Mutating a nanobody against an anti-sigma factor antagonist

The target, an anti-sigma factor antagonist from Eubacteriales (possibly one domain of it), had this sequence: MLELQTIVKGTDRMIELIGELDIATVDKFKTSVEEARQGATALILNMEKLSFVDSTGVGGLLNVIKSLKNDNIDVKIRNLSAEVYEVFDLLGLPMLLGREVFEQRE

The starting binder, a nanobody of 118 residues, had this one: QVQLVESGGGLVQPGGSLRLSCVDSRSLISLSVMNWYRQAPGKERELVAALFPGDLAFYADSVKGRFTISRDNAKNTVYLQMRDLKPEDTAVYYCNLILTRRFKLLPWGQGTQVTVSS

Predicted complex (target, then binder):
């Protein structure tokens, strides 16, 4: 189950991810990003309430971020839990996406 | 116990090519994110390429456009095709698999040495 809430402020977008990003929910996530990116120059993925990911969900996330960067939209990931961050780190996301995408916790 | 065996390394001149292979005896590659790493002397092991479900390939910036990761599920093999090799690519190369639902690395194999020298 994944819920997505988008906050629009000028050309900035924040998408709040609530629940699980996985094979069953990744298409819903992609659709929400495609809607939110219209007119955006910056997009923040707030992952404070993201409780679970699988490899298909992470692959979809990588693909979406790559697409946003190709369109010169500034993308940030914010508020990762320690558990999800460990998965992202294991999968090499900071190296694959660039460290600038990840805002430090605390 | 799952064992990963890397092969295909060797000595090559700058600009040359090598194809590395990684064989998984337990047939887990269809269930995994498949990665290649490298470790040069005195440096930390670093991710070079990753292959996600749906054949979504991602690469470190230092190798993008020169390296290609792929798989052959029928042979339980992951490949790293390396082209336009440079001296800074000299390292021991390792593969690993990350199981999709447990996010655990397998025990590391011995790796395969790639040396790029004129």

The site on the target was mostly helical. One stretch supplied S55, T56, V58, G59, L62, N63 and K66, and another supplied the hydrophobic V87, L90, L91, L93, M95 and L96, with V53, D54 and G92 in loops. Numbering is sequential along each chain, not by an antibody scheme. All structures and binding outcomes here were computed, and none was measured. Every step mutated the nanobody and was compared with the parent, the best design up to that point.

Step 1 was F52Y+F58Y+L105R. In CDR2, F52 had lain against the target's V58, G59, L62 and L91, and F58 against L62 and L96; in CDR3, L105 had touched L90. Computed binding stayed about level, and the parent was retained. Both tyrosines kept the old packing, and hydrogen bonds formed to the target's backbone: Y52 to L91, Y58 to G59 and N63, and R105 to L90. These bonds may only have repaid the cost of taking polar groups out of water.

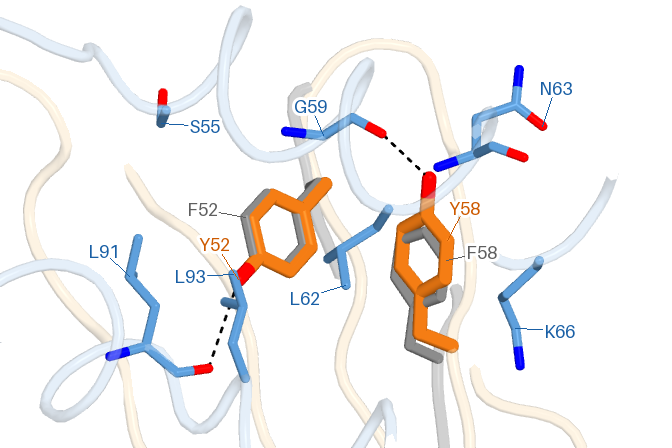
F52Y+F58Y near the target's G59, L62, N63 and L91, with old side chains in gray, new ones in orange and target residues in blue. Only one of the repeated predictions is pictured each time, with dashes for its possible hydrogen bonds; a bond that most other predictions lack is treated as absent in the text.

Step 2, F58L+F103V, replaced the ring beside the target's L62 and L96 and the CDR3 ring that covered V53, D54, S55, V87 and L91. The variant was far less likely to bind, by the model, and was discarded. It could not be placed reliably on the target. Smaller aliphatic side chains probably left hydrophobic surface uncovered.

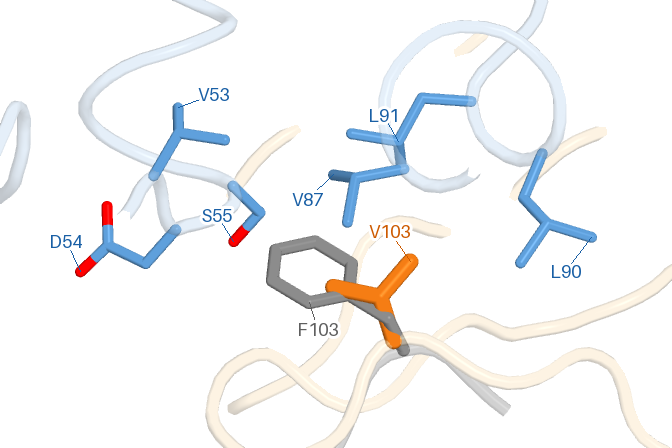
F103V beside the target's V53, D54, S55, V87 and L91.

In step 3, F52S+T100Q changed the phenylalanine on the target's V58, G59, L62 and L91 and the CDR3 threonine on S55. Computed binding fell steeply, so the parent stood. No dependable complex emerged, but serine could hardly have filled the space of a buried ring.

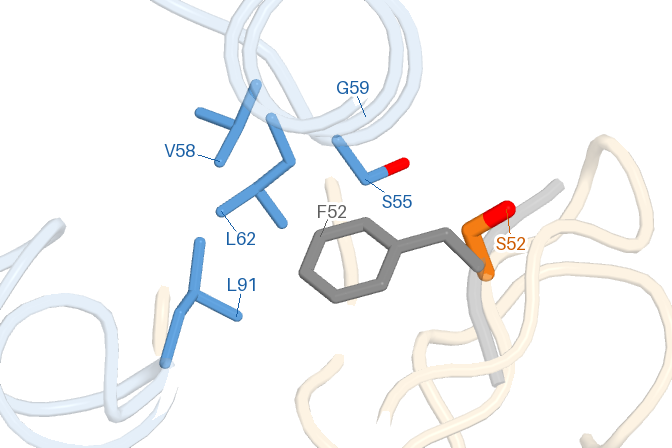
F52S, superimposed on the parent's pose, with the target's V58, G59, L62 and L91.

Step 4 tried Y59R+I98L+L105M. Y59 in CDR2 had only grazed the target's L96, while I98 in CDR3 had rested on L90 and L91, and L105 on L90. The modelled interaction became much weaker, and the variant was dropped. Its position on the target was uncertain. Leucine branches differently from isoleucine and may have fitted poorly, though either other mutation could have been responsible.

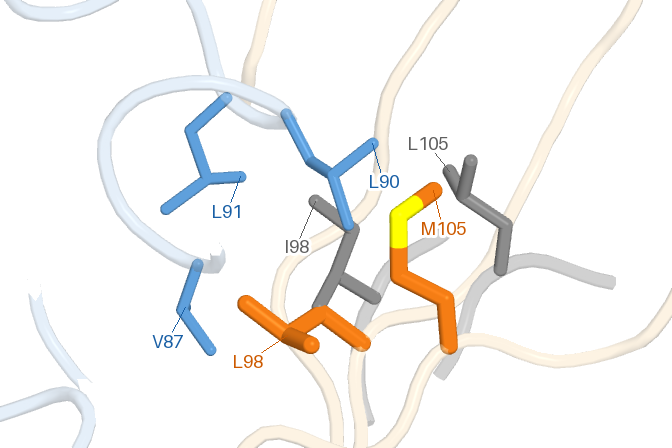
I98L+L105M near the target's V87, L90 and L91.

Step 5, F52L+Y59A, returned to the ring on the target's V58, G59, L62 and L91 and the tyrosine at the edge of L96. By the model, binding became far less likely, and neither mutation was kept. There was no trustworthy pose to inspect. Hydrophobicity alone may not have sufficed at position 52, since leucine lacks a ring's broad, flat face.

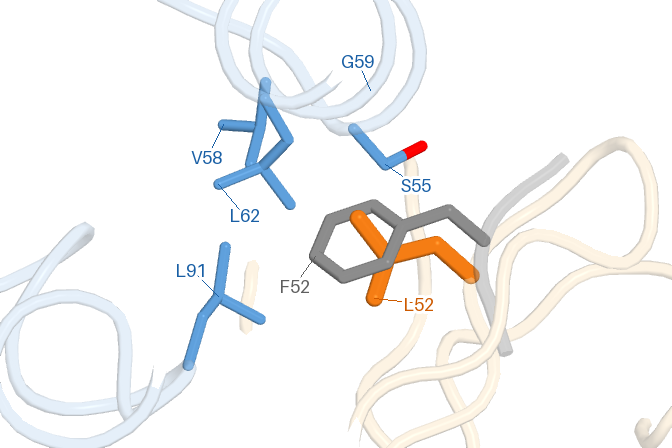
F52L facing the target's V58, G59, L62 and L91.

Step 6 combined A57G+L105R. A57 in CDR2 had no lasting contact with the target, and L105 had leaned on L90. Computed binding rose sharply, and this variant became the parent. R105 still packed on the target's L90 and also hydrogen-bonded to its backbone, as suits a long carbon chain with a polar tip. G57 stayed clear of the target but may have let CDR2 settle differently. L105R had brought no net gain with the tyrosines in step 1, so it could not be credited alone.

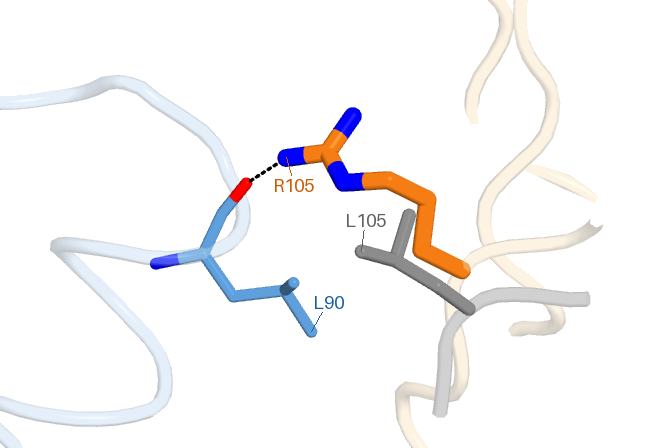
L105R next to the target's L90.

Step 7 was V33I+P53Q+F58A. V33 in CDR1 had touched the target's L91, P53 in CDR2 had touched S55, and F58 had spanned L62, N63 and L96. The modelled interaction weakened, and the parent was kept. I33 additionally reached the target's S55, but Q53 merely brushed S55 and T56, and A58 held only L96. The lost packing probably outweighed the gains.

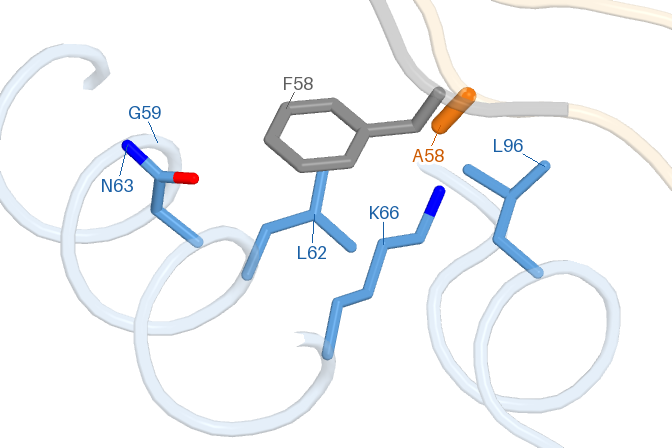
F58A near the target's L62, N63 and L96.

In step 8, M34L+G54L+R101S altered a residue in each CDR, none in steady contact with the target. The variant was more likely to bind, by the model, and was adopted as the parent. The new residues also stayed off the target, although the nanobody's L56 regained a contact with the target's G59 that had lapsed in step 6. The contacts explained little, and an effect on loop shape was only a possibility.

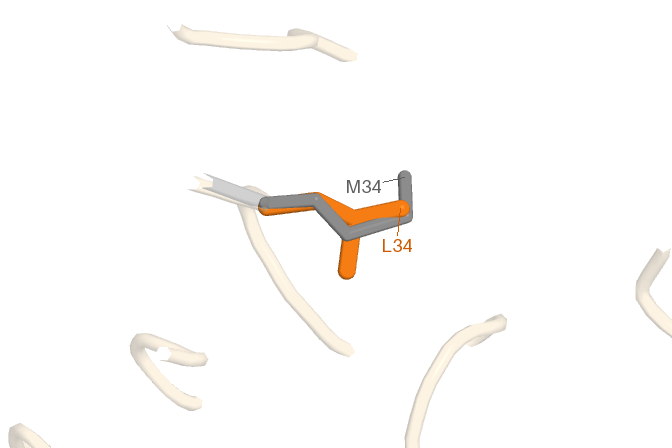
M34L, with no target residue near enough to draw.

Step 9 made P53F+T100K+R105N. P53 had sat on the target's S55 and T56, T100 on S55, and R105 had gripped L90. Computed binding went down a long way, and the variant was set aside. No convincing arrangement was found. Bulky residues may have crowded the target's S55, and asparagine may have been too short to replace arginine.

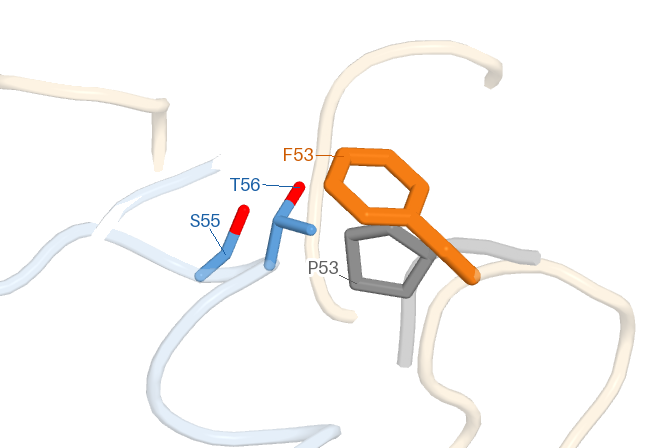
P53F beside the target's S55 and T56.

Step 10, L54G+S101R+R102P, reversed two mutations from step 8 and put a proline in CDR3, all at positions without steady target contact. The modelled interaction was essentially unchanged, and the parent remained. The replacements made no lasting contacts either. This suggested that L54 and S101 were dispensable, unless the proline offset their loss.

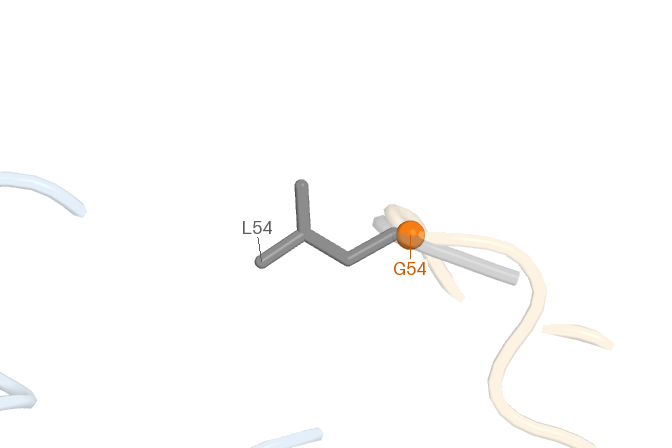
L54G, with no target residue within drawing range.

Step 11 introduced Y59A+I98Y+F103Q. Y59 had skimmed the target's L96, I98 had covered L90 and L91, and F103 had met D54, S55, V87 and L91. Binding was much less likely, by the model, and the mutations were rejected. A59 still skimmed L96, but Y98 held only L91, Q103 lost steady contact, and R105 stopped packing on L90. CDR3 had apparently given up much of its hydrophobic hold.

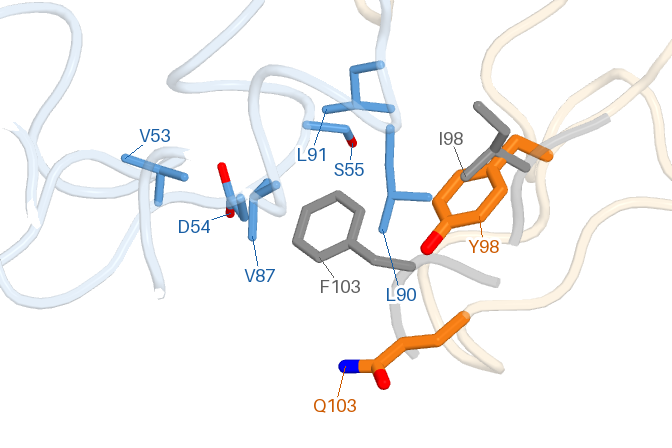
F103Q+I98Y around the target's V87, L90 and L91.

Step 12, P53N+T100N, changed the proline on the target's S55 and T56 and the threonine on S55. Computed binding went down, leaving the parent in place. Yet N53 hydrogen-bonded to the target's T56 and N100 to S55, each also packing on its partner. Bonds that compete with water may have been worth less than the proline's hold on loop shape.

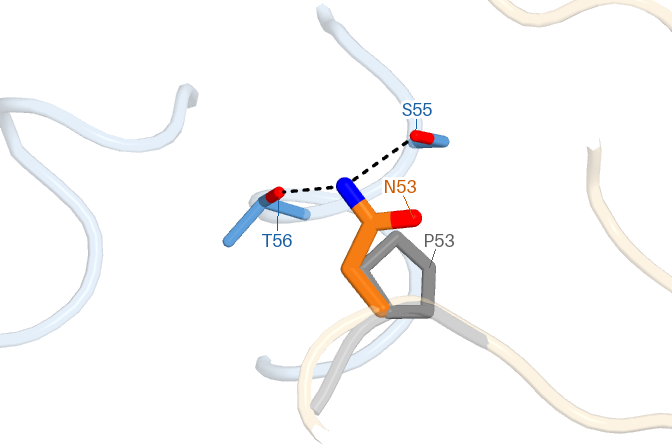
P53N next to the target's S55 and T56.

In step 13, F52E+I98W replaced the ring on the target's V58, G59, L62 and L91 and the isoleucine on L90 and L91. The modelled interaction grew far weaker, and the variant was abandoned. The model found no reliable placement. Burying a charge among hydrophobic residues is costly, and tryptophan may have been too large for position 98.

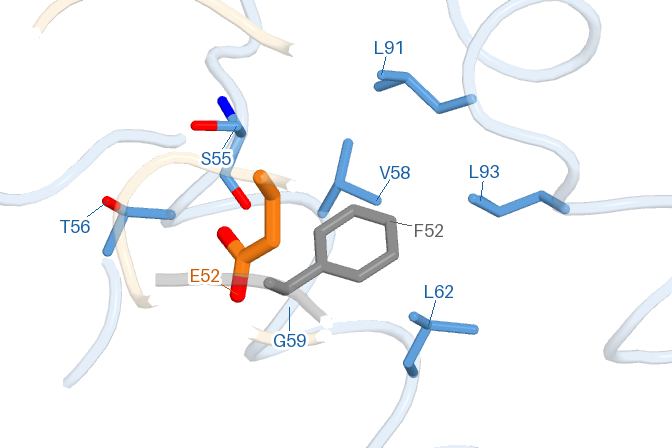
F52E facing the target's V58, G59, L62 and L91.

Step 14 was P53Q+L56Y+F103Y. P53 had contacted the target's S55 and T56, L56 in CDR2 had contacted G59, and F103 had lain across D54, S55, V87 and L91. Computed binding dropped heavily, so nothing was carried forward. Y56 hydrogen-bonded to the target's K30 and packed on G59, G60 and N63, while Q53 kept only T56. Y103 bonded to the backbone of V53 and S55 but no longer packed on S55 or L91. Its hydroxyl may have drawn the ring away from hydrophobic surface.

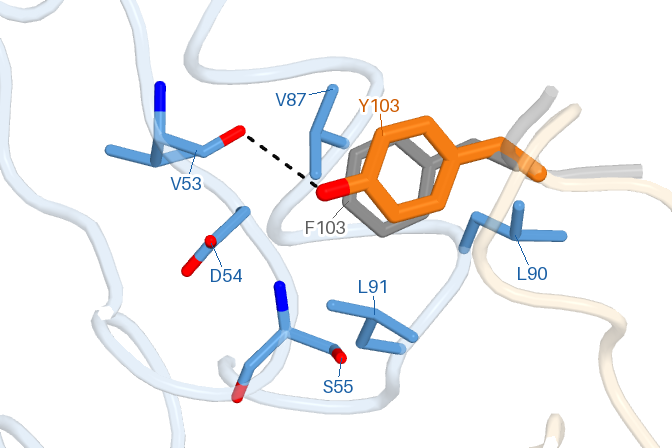
F103Y among the target's V53, D54, S55, V87 and L91.

Step 15 paired I98Y+F103Y, at two residues that shared the target's L91, with I98 also on L90 and F103 on D54, S55 and V87. By the model, the variant was far less likely to bind, and the parent stayed. The pose was too uncertain to read. Each tyrosine had shed hydrophobic contact in an earlier step, suggesting little room here for extra bulk or hydroxyls.

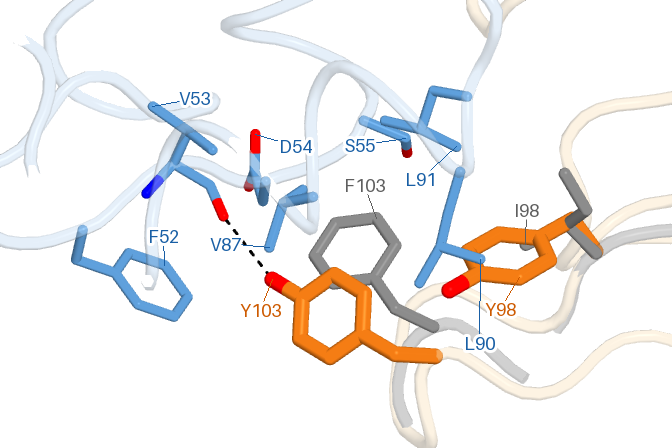
F103Y+I98Y near the target's V53, S55, V87, L90 and L91.

Step 16 tried F58L+Y59N+R105G. F58 had stretched over the target's G59, L62, N63 and L96, Y59 had just reached L96, and R105 had held L90. The modelled interaction weakened greatly, and the variant was not kept. L58 touched the target's L62, K66 and L96 but missed G59 and N63, N59 made only glancing contacts, and G105 made no steady ones. Losing both the ring and the hold on L90 was a plausible cause.

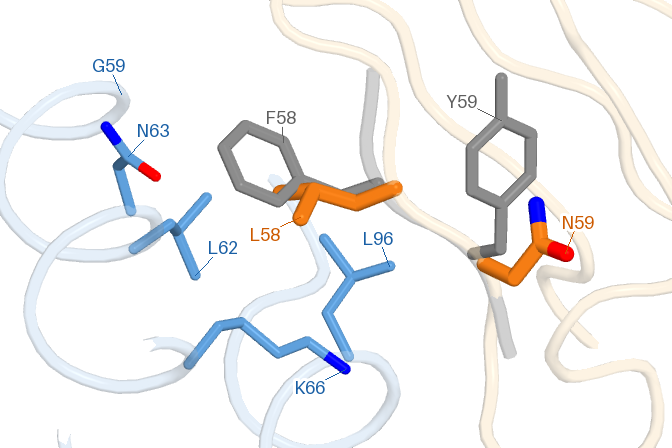
F58L+Y59N near the target's L62, N63, K66 and L96.

Step 17 made A50G+F52L+I98L. A50 in CDR2 had been marginally in contact with the target's L96, F52 had covered V58, G59, L62 and L91, and I98 had covered L90 and L91. Computed binding fell far below that of the parent, which was retained. No credible complex resulted. As in steps 4 and 5, leucine may have been the wrong shape at these positions.

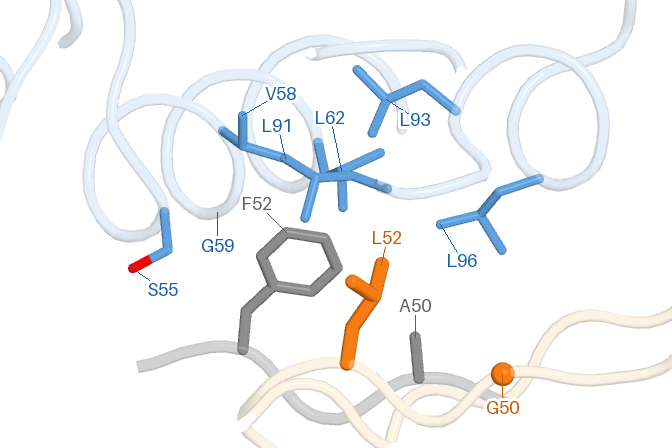
F52L+A50G with the target's V58, L62, L91 and L96.

Step 18 was L34P+T100S+R102P. L34 and R102 had no steady target contact, and T100 had packed on the target's S55. The modelled interaction got stronger, and the variant became the parent. S100 traded that packing for a hydrogen bond to S55, while the nanobody's L56 and F58 left the target's G59. The prolines stayed off the target and may have stiffened their loops. A bond to S55 had also appeared in the weaker variant of step 12, so the bond alone did not explain the gain.

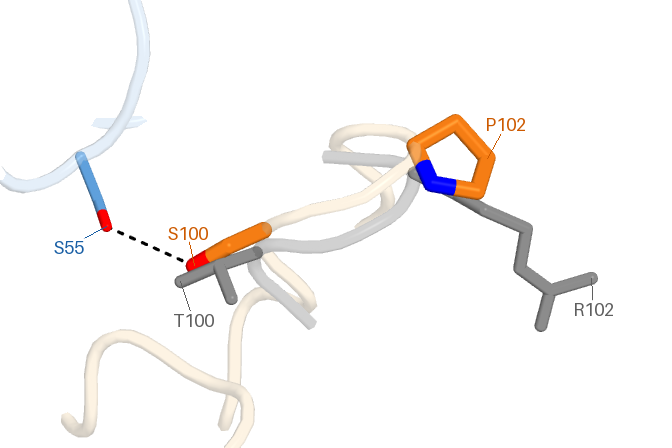
T100S+R102P near the target's S55.

The best design was that of step 18, which carried M34P+G54L+A57G+T100S+R101S+R102P+L105R and was far more likely to bind than the start, by the model. Its sequence was: QVQLVESGGGLVQPGGSLRLSCVDSRSLISLSVPNWYRQAPGKERELVAALFPLDLGFYADSVKGRFTISRDNAKNTVYLQMRDLKPEDTAVYYCNLILSSPFKRLPWGQGTQVTVSS

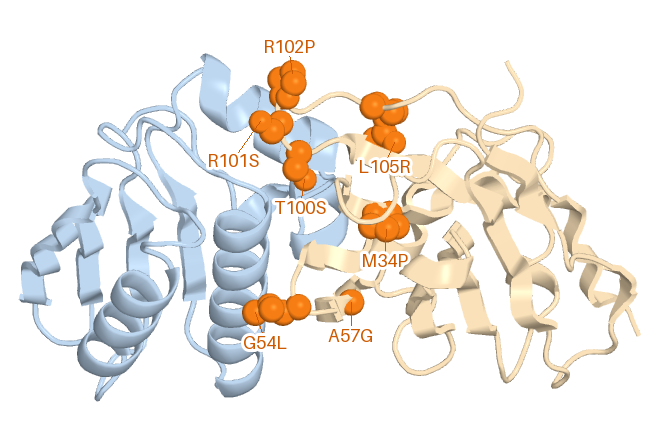
The whole final complex, with the target in pale blue, the nanobody in pale orange and side chains that differ from the start as orange spheres.

Since mutations always came in groups, the preferences at single positions remained inferences. The predictions favored a nanobody that covered the target's hydrophobic surface: an aromatic ring at 52 over V58, G59, L62 and L91, another at 58 over L62 and L96, isoleucine at 98 on L90 and L91, and phenylalanine at 103 on V87 and L91. Around this core, V33 touched the target's L91, and the framework residue L47 covered G92, M95 and L96. At the rim, the predictions favored proline at 53 and a small hydroxyl side chain at 100 beside the target's S55, with arginine at 105 reaching the backbone of L90. Every gain also included mutations at loop positions off the interface. The things to avoid, by the model, were non-aromatic residues at 52 or 58, replacements for I98 or F103, larger side chains at 53 or 100, and hydrogen bonds gained at the expense of hydrophobic packing.